# Mutating a minibinder against glyceraldehyde-3-phosphate dehydrogenase

The target is a sequence from bacterial glyceraldehyde-3-phosphate dehydrogenase.

Target: MALKLAINGFGRIGRLVFREAMKHDEFEVVAVNDLTDAGQLAHLLKYDSVHGIYDAEVNADEDSFVVNGQRVKVYAEKDPAQLPWAN

Starting binder: SNEDYDNEPLKGIPEAKVYLPLPDKEYAFKFARRFETRREAKNFARELIEALAELGKALERGVSEDEAVRRFAEEFARISGGDYEIRQLN

Predicted structure:
Amino acid sequence: MALKLAINGFGRIGRLVFREAMKHDEFEVVAVNDLTDAGQLAHLLKYDSVHGIYDAEVNADEDSFVVNGQRVKVYAEKDPAQLPWAN
Amino acid sequence: SNEDYDNEPLKGIPEAKVYLPLPDKEYAFKFARRFETRREAKNFARELIEALAELGKALERGVSEDEAVRRFAEEFARISGGDYEIRQLN
């Protein structure tokens, strides 16, 4: 039904891709990978001055963030081959 | 304004990789494209997501996974501007 996406790299462009994906019911972003922790990524997603304040409810816990009720798991892998995206 | 902000140069070379775990195979679509402005980066993100949406629609219409991915890969190559990678992971 919905396409599951995982994003490696949650910098400025990765966050733009995420914001755009969330506009479509066809997608579910299930995971991101970045060396920054989930709280920092959630803060950057919500308040990144490059993209303006994100018009969404964004919360974080230890290893994930939640955007408008959708949970996104956060990984911090240097080697992308180690990522468990098949889940 | 957001339009003025969107026209300001981006620093560095932005990079993101999108993993797509389809029912039969998993793919990684990687790009590292330099954008002159935030508007270019926003437009790129929009085009990429629209191409992925078309892949999803093709699958729903019964297009085979191989053919749907092939169509997306052609569009992804165009959108990425030559600095990209597509890998089948399994």
């Amino acid at each position: 039904m919905a396409l599951k996406l995982a994003i490696n790299g949650f910098g400025r462009i990765g966050r733009l891709v995420f914001r755009e994906a969330m506009k479509h019911d066809e997608f579910e972003v299930v995971a991101v990978n970045d060396l920054t922790d989930a709280g920092q990524l959630a803060h950057l997603l919500k308040y990144d001055s490059v993209h303006g304040i994100y018009d969404a409810e964004v919360n974080a816990d230890e290893d994930s963030f939640v955007v408008n009720g959708q949970r996104v798991k956060v990984y911090a892998e240097k080697d992308p081959a180690q990522l468990p995206w098949a889940n | 304004s957001n339009e003025d902000y969107d026209n300001e140069p981006l620093k560095g070379i932005p990079e993101a990789k999108v993993y797509l775990p389809l029912p039969d195979k998993e793919y990684a679509f990687k790009f590292a494209r330099r954008f002159e402005t935030r508007r270019e980066a926003k437009n790129f993100a929009r085009e990429l997501i629209e191409a992925l949406a078309e892949l999803g629609k093709a699958l729903e219409r019964g297009v085979s996974e191989d053919e749907a991915v092939r169509r997306f890969a052609e569009e992804f190559a165009r959108i990425s501007g030559g600095d990209y990678e597509i890998r089948q992971l399994n």

All structures here are predicted, and every binding outcome is computed from them rather than measured.

## F44I

Problem: Can isoleucine replace phenylalanine in the binder's second helix?

Solution: F44I decreases predicted affinity, so the starting binder remains the current lead. F44 rests against target I13, whereas the mutant cannot be placed reliably. The smaller side chain may leave a gap.

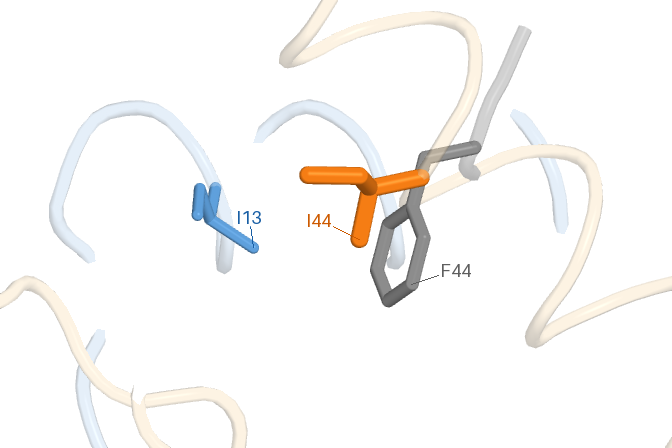
F44I beside target I13, with the old side chain gray, the new one orange and target residues blue. The close-ups each come from a single predicted structure, whose polar contacts are dashed; some don't hold up in repeat predictions, and the text doesn't count them.

## Y19I

Problem: What does trading a ring for isoleucine do in the binder's first strand?

Solution: Predicted affinity increases, and Y19I becomes the current lead. Both residues form a backbone hydrogen bond with target A6 and contact target A6 and W85. These unchanged contacts don't explain the gain, though isoleucine's preference for strands may contribute.

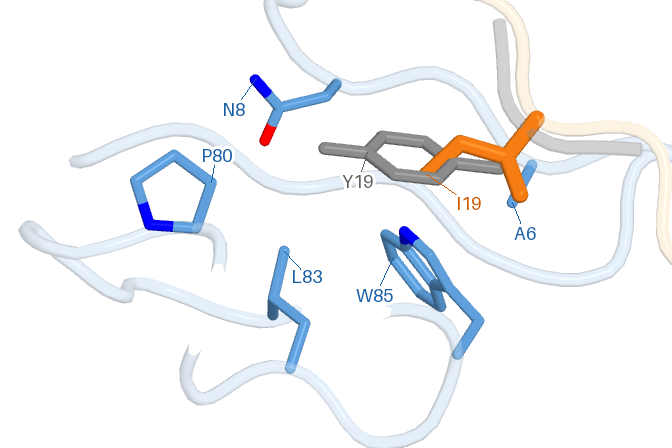
Y19I with target A6, N8, P80, L83 and W85.

## K17T

Problem: On the same strand, what follows when K17T removes a long, charged side chain?

Solution: Predicted affinity increases greatly, and K17T joins the current lead. The backbone hydrogen bond to target N8 persists, perhaps steadied by the less flexible threonine. Binder P21 gains target A86, and binder L55 replaces L20 against target L3.

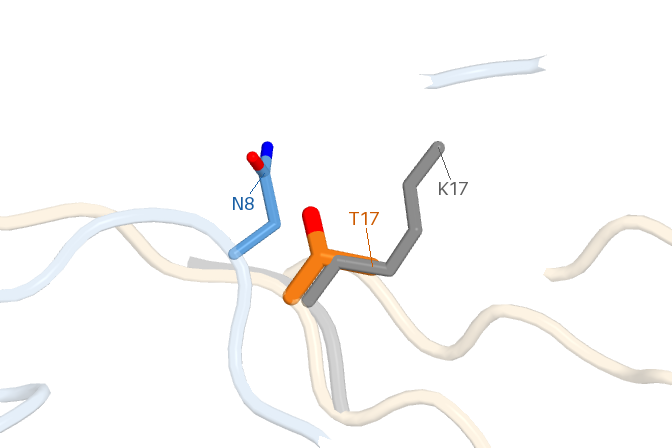
K17T beside target N8.

## E26V

Problem: Does losing a charge through E26V matter in the binder's second strand?

Solution: The mutation is predicted to be neutral and is not kept. Either residue only grazes target W85 and A86, although binder P21 loses its contact with target A86.

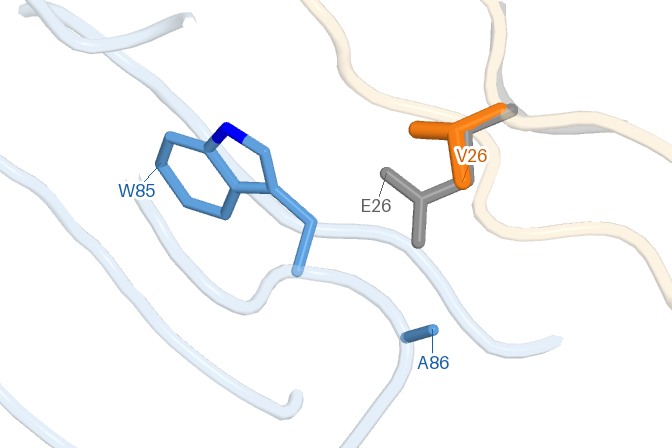
E26V near target W85 and A86.

## L22V and A45G

Problem: What if two binder side chains shrink, through L22V in a loop and A45G in the second helix?

Solution: Predicted affinity decreases sharply. Binder A45 nestles against target L16 and V17, while glycine merely brushes target E20. Binder V22 loses leucine's faint contact with target L3, and binder F44 parts from target I13. Glycine may loosen the helix, but neither mutation is tested alone.

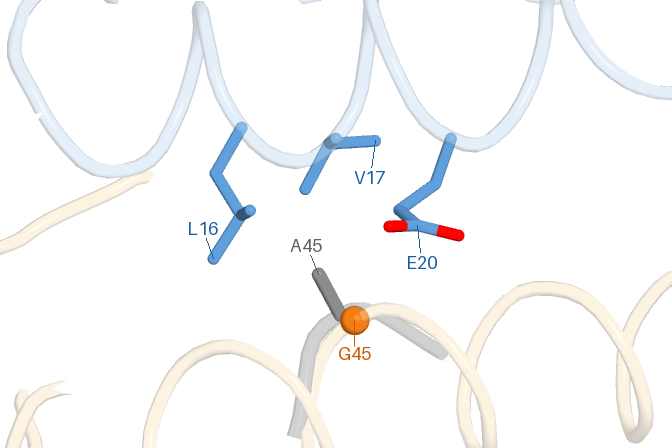
A45G with target L16, V17 and E20.

## K11Q

Problem: How does removing a positive charge from a binder loop with K11Q play out?

Solution: Predicted affinity holds steady, and the current lead stays. Both side chains scarcely reach target R12, so there is probably little repulsion to relieve.

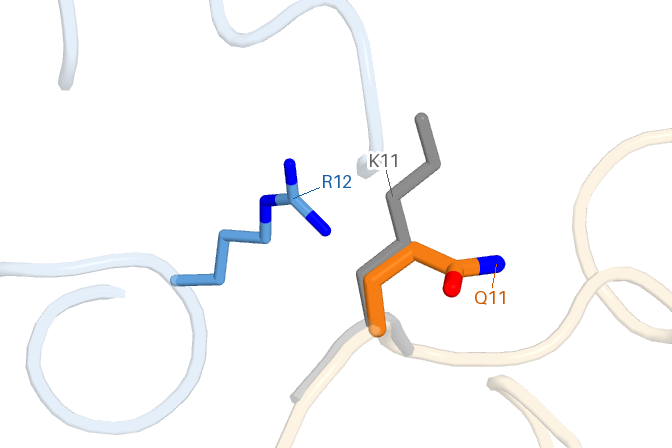
K11Q near target R12.

## L59W

Problem: What does the large ring of L59W do in the binder's second helix?

Solution: Its predicted effect is neutral, so it is set aside. Tryptophan turns a marginal contact with target L3 into a firm one. However, binder L55 loses that same partner and binder R46 loses target E20, possibly cancelling the gain.

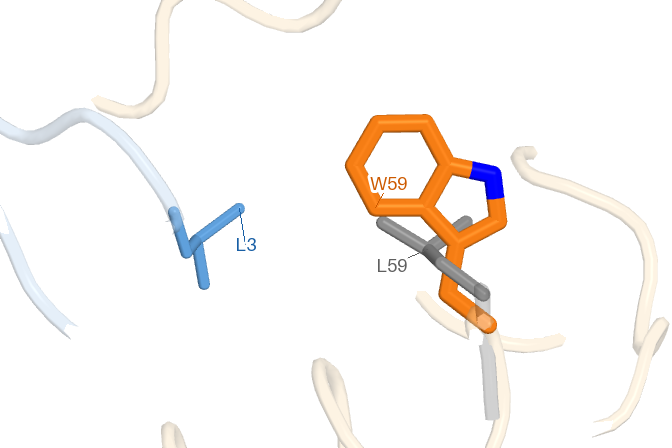
L59W beside target L3.

## E15M and A45F

Problem: How does the binder respond to added hydrophobicity from E15M in its first strand and A45F in its second helix?

Solution: The pair is predicted to be strongly deleterious, with no dependable binding arrangement. Binder E15 only skims target I13, whereas binder A45 sits against target L16 and V17. Crowding by phenylalanine is a plausible but unisolated cause.

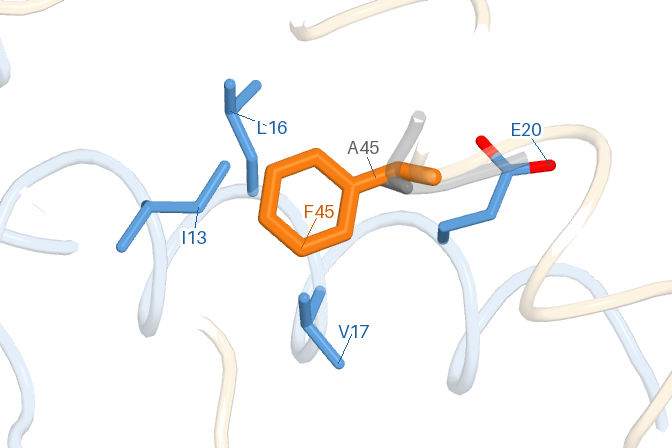
A45F laid onto the earlier design's pose, with target I13, L16, V17 and E20.

## T17V

Problem: Valine resembles threonine in shape, so does T17V matter to the binder's first strand?

Solution: Predicted affinity decreases steeply. Valine touches target N8 but loses the backbone hydrogen bond, and binder P21, F44 and L55 lose contacts too. Both residues are beta-branched, which suggests that threonine's hydroxyl helps position the strand.

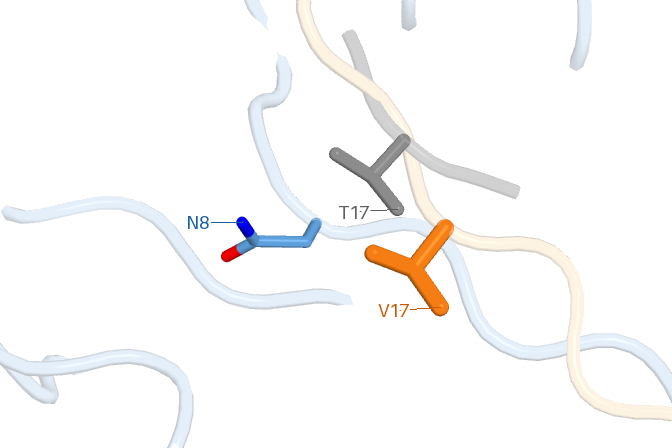
T17V beside target N8.

## L55R

Problem: What happens when L55R adds a charge to the binder's second helix?

Solution: A large decrease in affinity is predicted. Leucine lies against target L3, while the mutant has no convincing placement. Arginine's charge is probably costly to bury against this nonpolar partner.

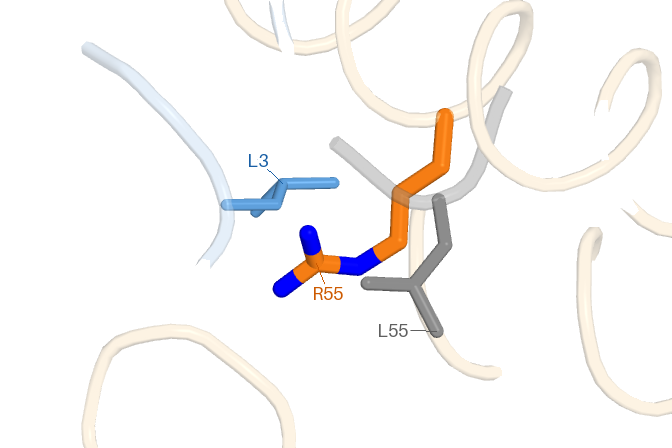
L55R beside target L3.

## I49S and L55Q

Problem: How do uncharged polar residues, introduced by I49S and L55Q, fare on that helix?

Solution: Together they are predicted to be highly deleterious, leaving the binding arrangement uncertain. In the current lead, I49 covers target E20, A21 and F27, and L55 meets target L3. Lost hydrophobic packing is a likely cause, though each mutation's share is unknown.

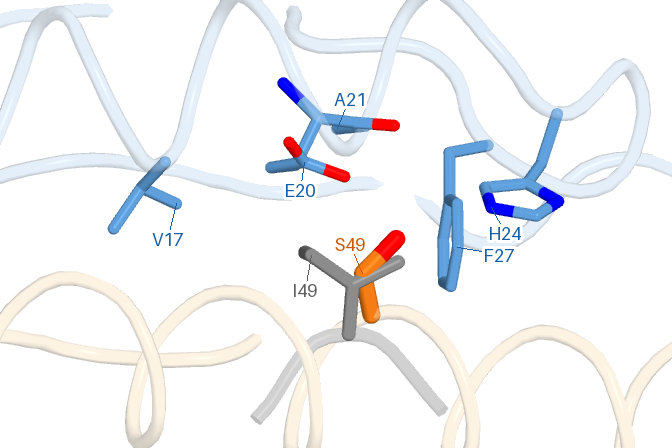
I49S with target V17, E20, A21, H24 and F27.

## G56M

Problem: What comes of adding a side chain to the same helix with G56M?

Solution: Predicted affinity is essentially unchanged, and glycine stays. It hardly reaches target L3, whereas methionine contacts target A2, L3 and E26. The added contacts don't explain the flat result.

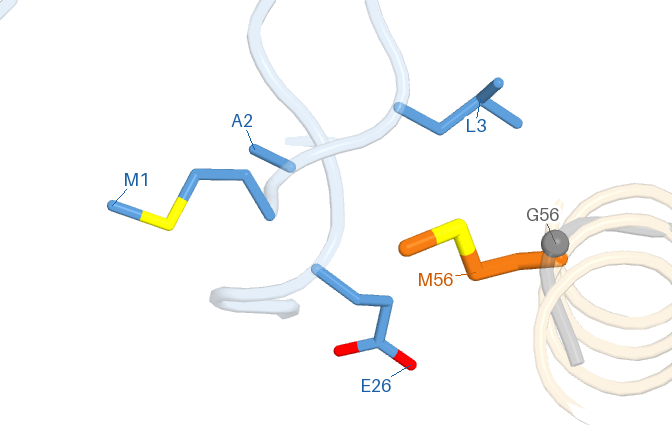
G56M with target M1, A2, L3 and E26.

## P14Q and L52F

Problem: What results from P14Q in the binder's first strand together with L52F in its second helix?

Solution: The pair is predicted to be beneficial, and both enter the current lead. Binder Q14 keeps proline's contact with target I13, while binder F52 keeps target F27 and adds target L5. Binder Y5, V18 and L20 gain target S49, L5 and L3, respectively. The ring may fill space better, or removing proline may relax the strand; the credit cannot be divided.

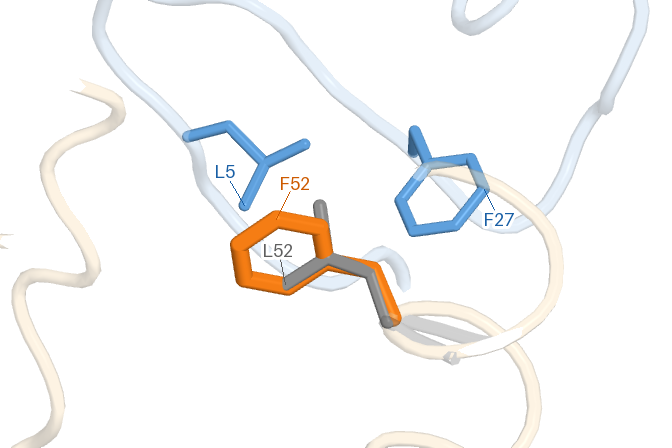
L52F with target L5 and F27.

## E8V

Problem: Does making a binder loop more hydrophobic with E8V change anything?

Solution: E8V is predicted to be neutral and is not retained. Neither residue engages the target consistently, although binder R38 gains a hydrogen bond to the backbone of target H51.

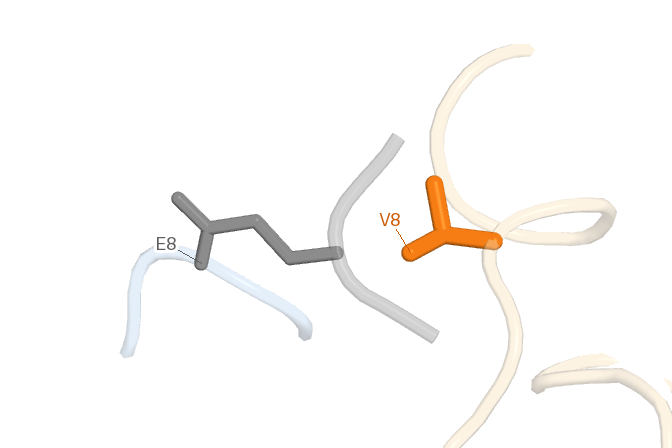
E8V, with the old binder laid onto the new pose and no target residue close enough to draw.

## T17N and A45M

Problem: How does the binder take T17N in its first strand alongside A45M in its second helix?

Solution: Predicted affinity decreases markedly, and no reliable complex emerges. Asparagine may disturb the backbone pairing with target N8, or methionine may crowd target L16 and V17, where alanine fits. Both could contribute.

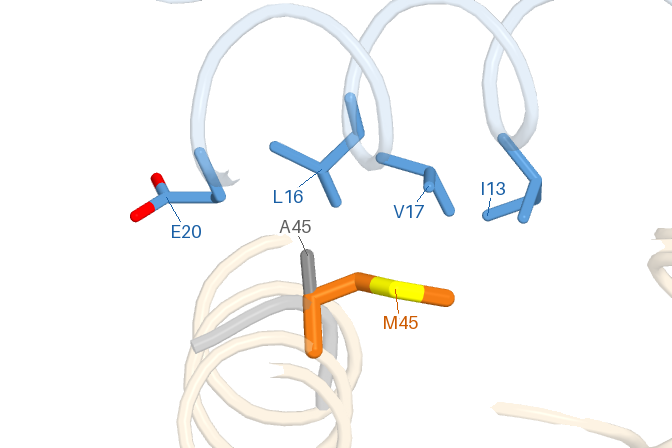
A45M with target I13, L16, V17 and E20.

## E8V and R38F

Problem: What if the loop mutation E8V accompanies R38F in the binder's second helix?

Solution: Predicted affinity stays about level, so neither is kept. Arginine touches target V50 and hydrogen-bonds to its backbone. Phenylalanine gives up that bond but lies against target L16, V50 and H51, perhaps an even trade.

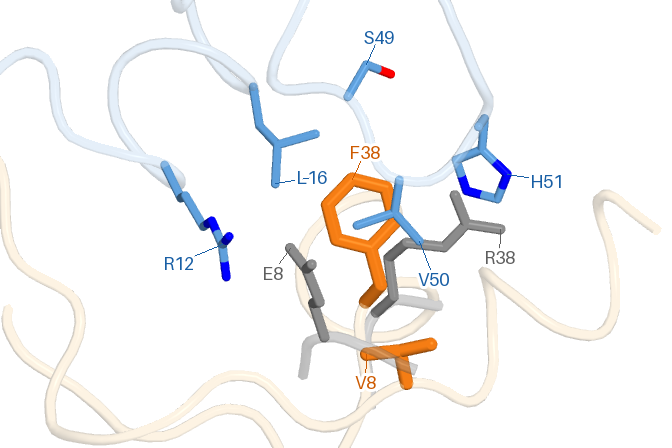
R38F and E8V with target R12, L16, S49, V50 and H51.

## Y5H and L10D

Problem: What do Y5H in the binder's first helix and L10D in a loop do together?

Solution: The combination is predicted to be neutral, and the current lead stands. Aspartate forms a salt bridge with target R12, which leucine only brushes. Histidine largely loses tyrosine's packing against target S49 and V50, so the changes may offset each other.

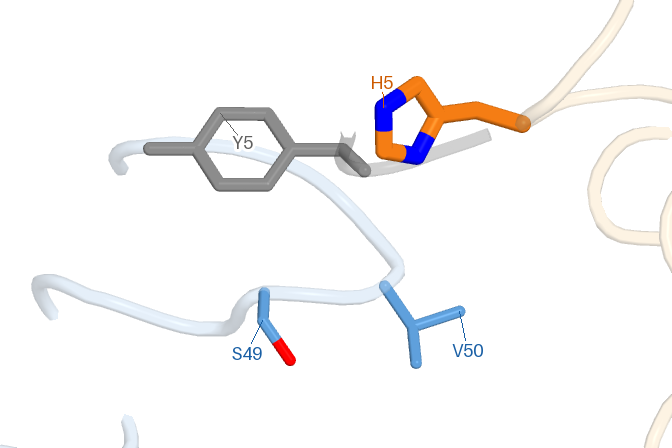
Y5H near target S49 and V50, with the old binder laid onto the new pose.

## What the predictions favor

The best mutant carries P14Q, K17T, Y19I and L52F, and its predicted affinity is far above that of the starting binder.

Final binder: SNEDYDNEPLKGIQEATVILPLPDKEYAFKFARRFETRREAKNFARELIEAFAELGKALERGVSEDEAVRRFAEEFARISGGDYEIRQLN

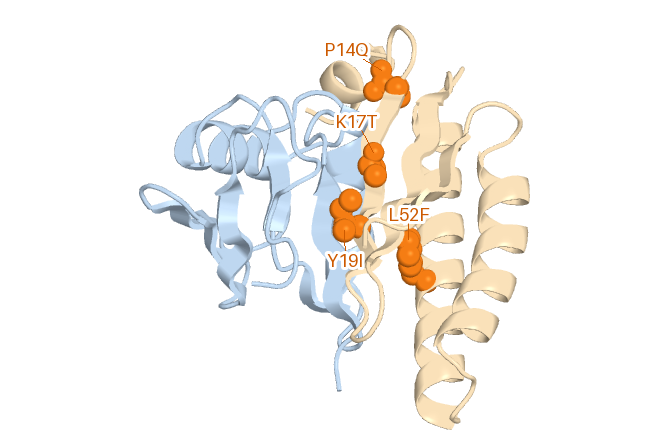
The final complex, with the target pale blue, the binder pale orange and side chains that differ from the start as orange spheres.

The predictions favor a binder strand whose backbone pairs with target A6 and N8. Binder position 19 prefers isoleucine to tyrosine, and position 17 prefers threonine to either lysine or valine.

They also favor a hydrophobic face on the binder's second helix. F44 meets target I13, a small A45 fits against target L16 and V17, I49 covers target A21 and F27, and L55 meets target L3. F52, favored together with Q14, reaches target L5 and F27.

Avoid trimming the binder's ring at 44 or placing a charge at 55. Glycine or bulky residues at 45, and polar residues at 49 and 55, also look unfavorable, though that evidence comes from double mutants. New contacts from binder positions 10, 38, 56 and 59 bring no clear predicted gain.